Nanobody design against UPF0125 protein F4X98_04180

Our target was the UPF0125 protein F4X98_04180 from Gammaproteobacteria.

Target sequence: MKIELVHTDADGTRTACVDVPVGTTVADAVAVSRFAGKGAAAFAVYGRPVRHDRILEEGDRVELLSELLVDPKDARRMRAVHQGSGKETPMKRGAK

Starting nanobody, numbered sequentially: QVQLVESGGGLVQAGGSLRLSCAASGFTISTNSLHWYRQAPGKEREWVAAIFLIGGRLHYADSVKGRFTISRDNAKNTVYLQMNSLKPEDTAVYYCNVLEVITDFSISLYWGQGTQVTVSS

This is the structural model for those sequences.
Amino acid sequence: MKIELVHTDADGTRTACVDVPVGTTVADAVAVSRFAGKGAAAFAVYGRPVRHDRILEEGDRVELLSELLVDPKDARRMRAVHQGSGKETPMKRGAK
Amino acid sequence: QVQLVESGGGLVQAGGSLRLSCAASGFTISTNSLHWYRQAPGKEREWVAAIFLIGGRLHYADSVKGRFTISRDNAKNTVYLQMNSLKPEDTAVYYCNVLEVITDFSISLYWGQGTQVTVSS
Repeated sequence: MKIELVHTDADGTRTACVDVPVGTTVADAVAVSRFAGKGAAAFAVYGRPVRHDRILEEGDRVELLSELLVDPKDARRMRAVHQGSGKETPMKRGAK
Repeated sequence: QVQLVESGGGLVQAGGSLRLSCAASGFTISTNSLHWYRQAPGKEREWVAAIFLIGGRLHYADSVKGRFTISRDNAKNTVYLQMNSLKPEDTAVYYCNVLEVITDFSISLYWGQGTQVTVSS
């Protein structure tokens, strides 16, 4: 099963693909990739934060939130924006 | 406090075998995803083998399939990497790594200090 991973930092956006068994979680897929880092990490799929144990499907695209970019406030904000897009009325002017 | 200590590295001739150990303290390995990585001089760290979180499924990098075996001993709270048919390109510092769940939406990766494996031709 092929999974695409995306990591964005100050130097730009990098992508990688991993081939993992069916039933692999998002956390394990990231951990076997070249993007695995030290310390805390969180994950999003198509801009929506996901649980660490989210079972991936063929062709899923995982966004890594590195230790330098992961803040509990930012993770909650990402979920709120994702839910808010379902309502079609963002509270503020902003790039999404 | 989570602590990981690798051991079992050394110098071995090509075609030889080594067994690496990673002793864990501060947590129980039976409920965690467990990994081995390696880093050769001048190269980026690469993933080698895993015991996955769900179902304890084993997964290997293509470069080591059929030669390396990851395992664990829950009674000793220890992860192993049995390395057979070693090649000079397997020369690296080998690290064990534990994935710990912090919240439903976040994890933390803990690393050992590493153990040197040198394969001479």

All structures and outcomes were computational predictions, with nothing measured experimentally.

1. We began with N32Y+L109Y. Binder N32 had no steady partner, while L109 rested against target A36 and G37 and shared a backbone hydrogen bond with G39. Computed against the start, the pair was positive for binding and became the current lead. The pose shifted, Y32 packed and hydrogen-bonded with target M91, and Y109 added A31 but lost the G39 bond. Either ring may have helped by covering more surface.

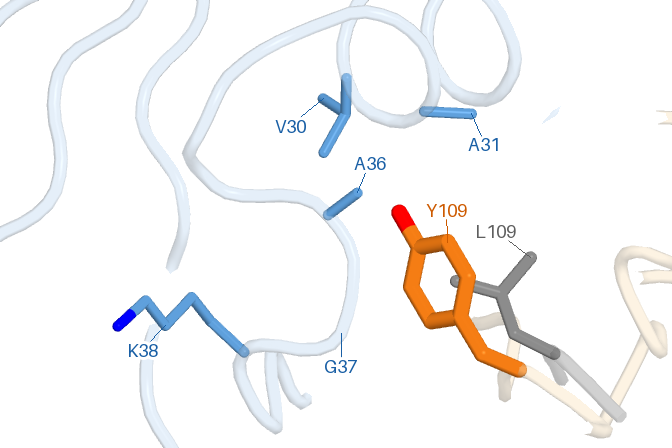
L109Y, with the old binder superimposed on the new pose, the old side chain gray, the new one orange, and target A31, A36 and G37 blue. Only one of the repeated predictions is pictured each time, with dashes for its possible hydrogen bonds; only those that persist from model to model count as bonds in the text.

2. Next came F52N+S108T. Binder F52 lay against target P21, D28 and V32, and S108 had no stable contact. Predicted affinity turned out far lower than the current lead's. No reliable pose emerged, so I could only suspect that a small amide poorly replaced the hydrophobic ring.

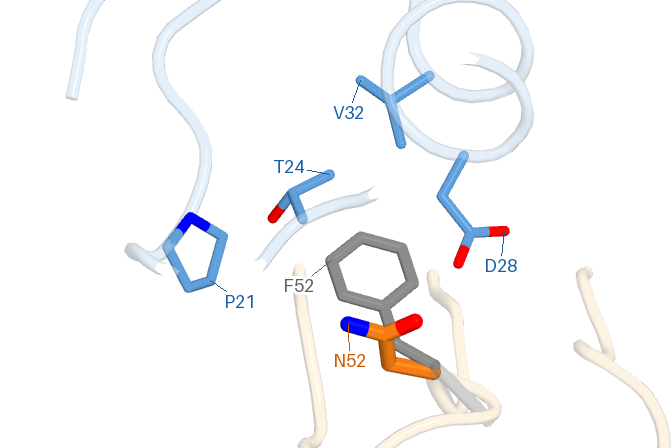
F52N, overlaid on the earlier pose, with target P21, T24, D28 and V32.

3. F105N replaced a binder ring that touched target V50 and R51. Here the change lowered predicted binding. Asparagine met target A42 and hydrogen-bonded to the V50 backbone, which apparently did not make up for the lost aromatic packing.

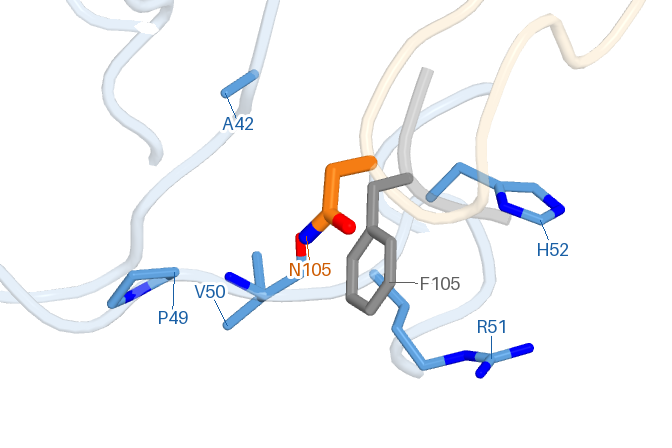
F105N with target A42, V50 and R51.

4. In S33Y+Y109D, binder S33 had been hydrogen-bonded to target D28, and Y109 had covered A31, A36 and G37. Against the current lead, the computed effect on binding was negative. In a shifted pose, Y33 gained packing and hydrogen bonds with target H52, but D109 only grazed G37. Losing the ring at 109 may have outweighed those gains.

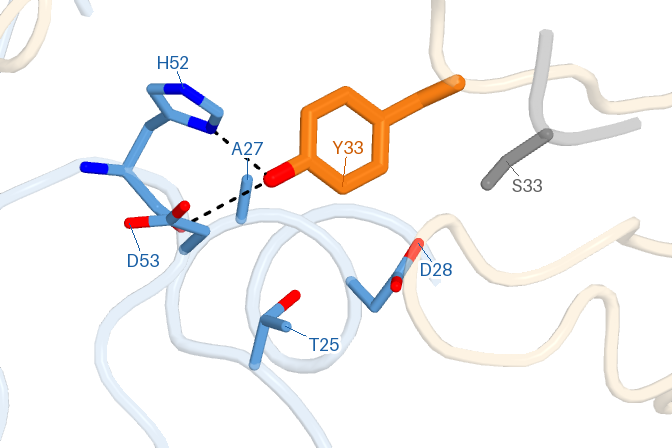
S33Y with target A27, D28 and H52.

5. F105G removed the binder side chain lying on target V50 and R51. Modelled affinity came out lower. Glycine scarcely reached target F43, the pose moved, and binder D104 lost its salt bridge to target R51 and backbone bond to H52. The ring probably helped hold this stretch of CDR3 in place.

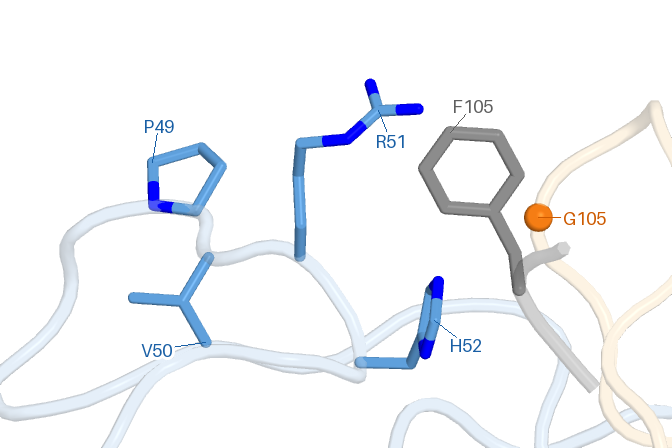
F105G with target P49, V50, R51 and H52.

6. F52T+S106W changed the binder ring on target P21, D28 and V32, along with a serine that brushed A41. Here the pair sharply lowered predicted binding. Without a trustworthy pose, I could not separate the loss of the ring from possible crowding by tryptophan.

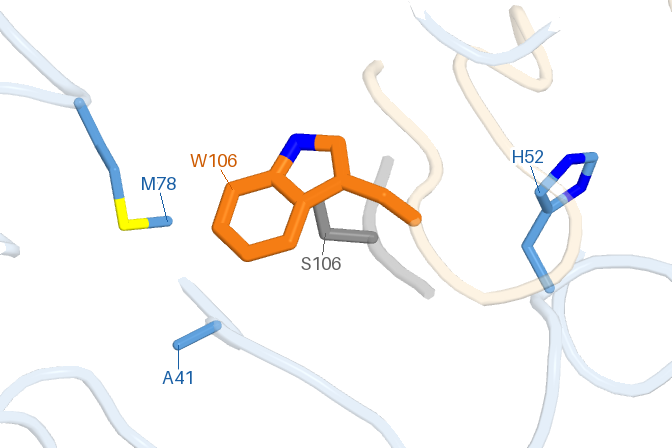
S106W, overlaid on the earlier pose, with target A41, H52 and M78.

7. F52Y added a hydroxyl to that same binder ring over target P21, D28 and V32. The computed outcome was about flat for binding, so the current lead stayed. Tyrosine kept all three contacts, suggesting that the ring mattered and the hydroxyl was merely tolerated.

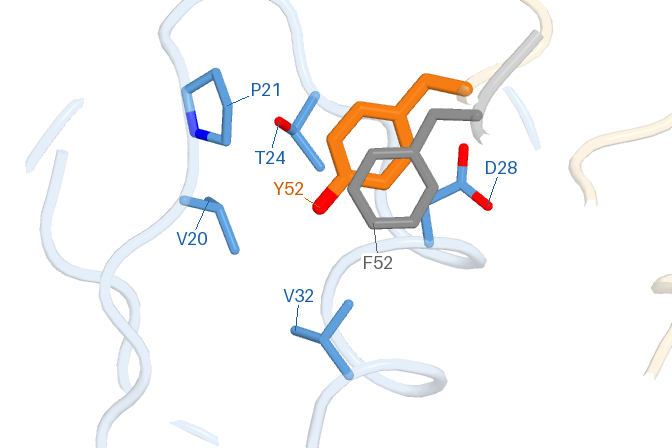
F52Y with target P21, D28 and V32.

8. I107R put a charge where the binder's isoleucine nestled among target A27, F43 and H52. Predicted affinity turned out lower. The pose shifted, and arginine hydrogen-bonded to target H52 but lost F43. This largely nonpolar patch seemed to prefer a compact hydrophobic side chain.

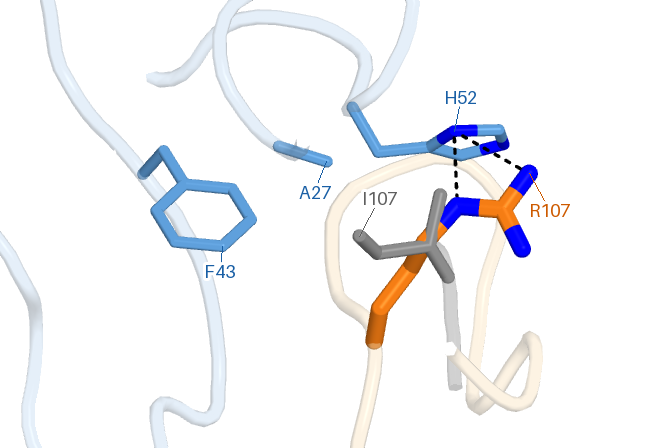
I107R with target A27, F43 and H52.

9. R57Y+F105V altered the binder residues touching target P21 and the V50–R51 pair, respectively. Here the changes reduced modelled binding. Y57 kept the P21 contact in an altered pose, while V105 only skimmed target A40, A41 and A42. Valine's short reach was the likelier cause, though it was not tested alone.

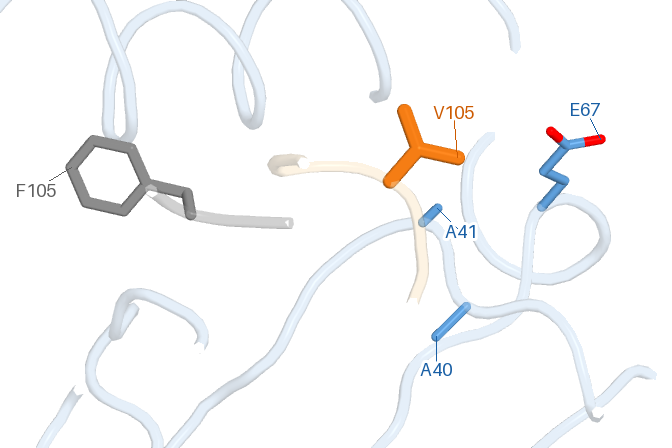
F105V, with the old binder superimposed on the new pose, beside target A40, A41 and E67.

10. F52L+I102N replaced the binder ring on target P21, D28 and V32, plus an isoleucine that hardly reached H82, T89 and P90. Computed against the current lead, the design was strongly negative for binding. Again there was no dependable pose. Hydrophobicity alone may not have sufficed at binder position 52, although every removal of that ring came with a second change.

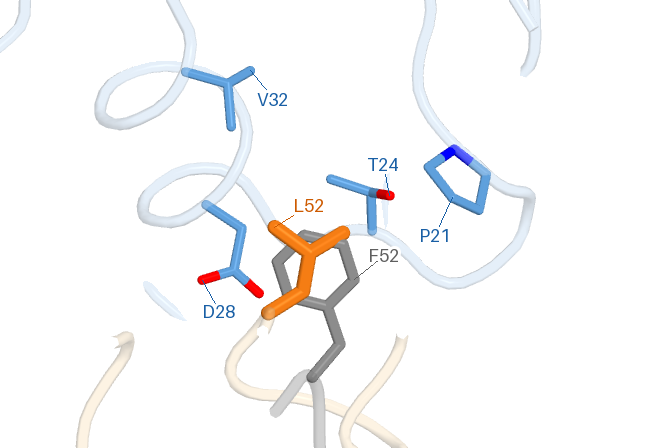
F52L with target P21, T24, D28 and V32.

11. R57M exchanged a binder arginine that leaned on target P21. Predicted affinity turned out higher, and this design became the current lead. Methionine touched both target P21 and G23, and binder F52 regained target T24. A flexible, uncharged chain plausibly fitted this proline and glycine surface better.

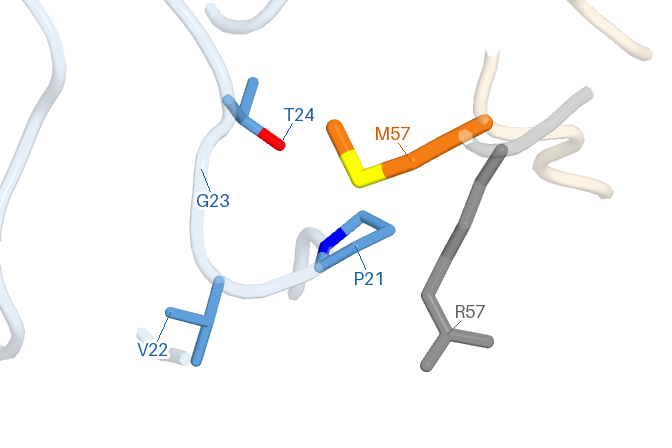
R57M with target P21, G23 and T24.

12. Then came L34N+F105Y. Binder L34 had no steady contact, while F105 by now touched target V50, R51, M78 and V81. Here the pair raised predicted binding, and both changes entered the current lead. Y105 covered target P49, V50 and R51, and binder I107 and Y109 formed backbone hydrogen bonds with target A41 and G39. CDR3 seemed better seated, though binder N34, still without a partner, could have helped indirectly.

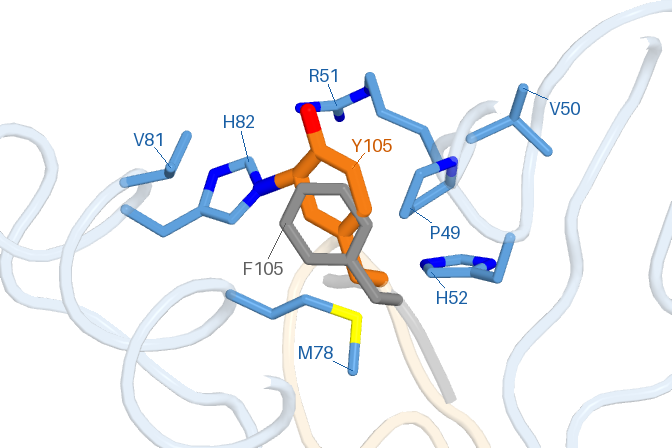
F105Y with target P49, V50, R51, M78 and V81.

13. D104Y replaced the binder aspartate that made a salt bridge with target R51 and a backbone bond with H52. The computed effect on binding was roughly flat, and the current lead stood. Tyrosine kept the backbone bond and lay against target R51 and S85, while binder E44 gained a salt bridge to target R34. These gains perhaps offset the lost ion pair.

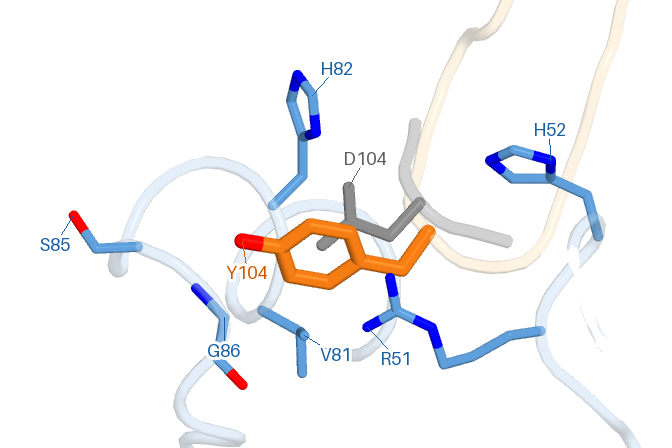
D104Y with target R51, H52 and S85.

14. Y109F took the hydroxyl off a binder residue that contacted target A36, G37, K38 and A41 and paired with the G39 backbone. Modelled affinity came out lower. Phenylalanine touched target A31, A36 and G37, giving up K38, A41 and the backbone bond. The hydroxyl may have helped position the ring, though it showed no hydrogen bond of its own to the target.

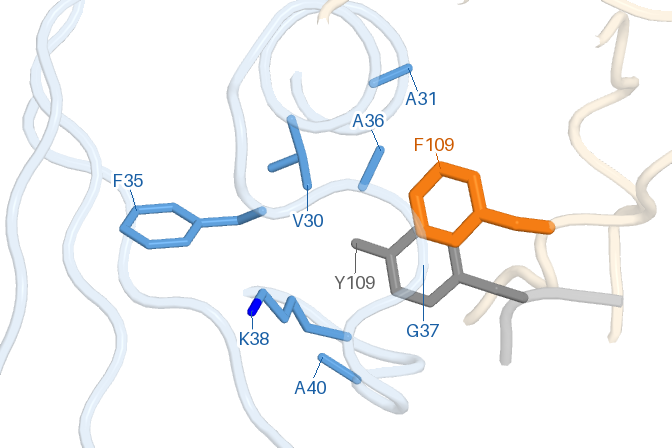
Y109F with target A31, A36, G37 and K38.

15. Y105N swapped the binder ring spanning target P49, V50 and R51 for an amide. Here the change greatly lowered predicted binding. Asparagine made only a hydrogen bond to the target V50 backbone, the pose shifted, and the backbone bonds to target A41 and G39 disappeared. Once more, the ring appeared to brace its neighbors.

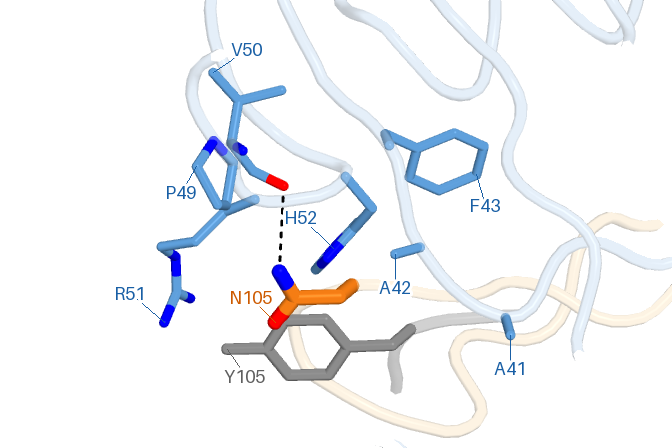
Y105N with target A41, P49, V50 and R51.

16. In D104W+I107D, binder D104 had held target R51 and H52, and I107 had contacted A27, A41, F43 and H52. Computed against the current lead, the pair was strongly negative for binding. The pose moved, both new residues made only glancing contact, and binder Y105 left its patch. A carboxylate was probably costly at the nonpolar site, though tryptophan's bulk may have contributed.

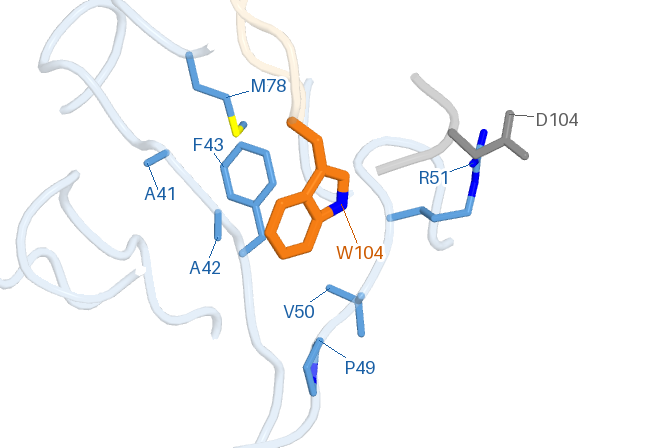
D104W, with the old binder superimposed on the new pose, beside target A41, A42, F43 and R51.

17. E100R+Y109F reversed the charge of a binder residue with no steady contact and changed the tyrosine lying along target A36 through G39 and A41. Predicted affinity turned out far lower. F109 kept the bond to target G39 but lost K38 and A41, and R100 found no stable partner. The drop exceeded that for Y109F alone, implicating E100R, but the contacts did not explain why.

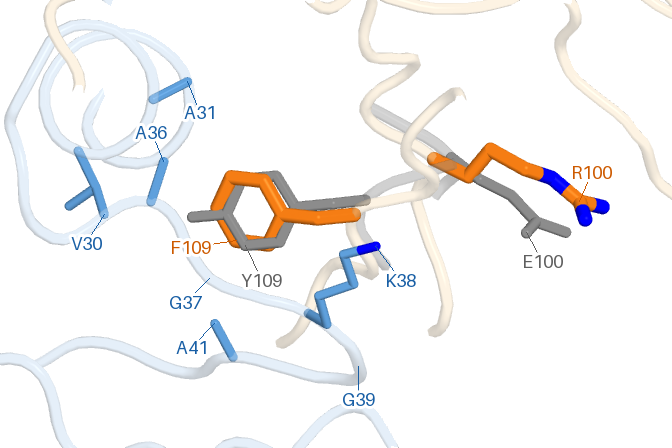
E100R+Y109F with target A31, A36, G37, K38, G39 and A41.

The best overall was design 12, carrying N32Y+L34N+R57M+F105Y+L109Y. It was predicted to bind far better than the start, and its interface was modelled with confidence.

Final sequence: QVQLVESGGGLVQAGGSLRLSCAASGFTISTYSNHWYRQAPGKEREWVAAIFLIGGMLHYADSVKGRFTISRDNAKNTVYLQMNSLKPEDTAVYYCNVLEVITDYSISYYWGQGTQVTVSS

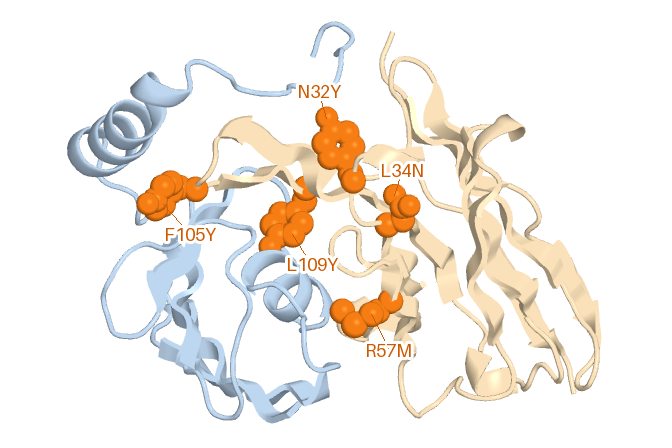
The final complex, with the target pale blue, the binder pale orange, and side chains that differ from the start as orange spheres.

So what did this target want? The predictions favored three aromatic binder residues: phenylalanine or tyrosine at 52 over target P21, D28 and V32; a ring at 105, tyrosine in the best design, over target P49 through R51; and tyrosine at 109 along target A36 through K38. They also favored hydrophobic isoleucine at 107 against target A27, F43 and H52, and methionine at 57 beside target P21 and G23. Backbone hydrogen bonds tied CDR3 to target G39, A41 and H52, and binder position 104 accepted aspartate or tyrosine.

The predictions argued against small residues at binder position 105, charge at 107 and phenylalanine at 109. On the less direct evidence of paired changes, they also disfavored losing the ring at 52, aspartate at 109 and arginine at 100.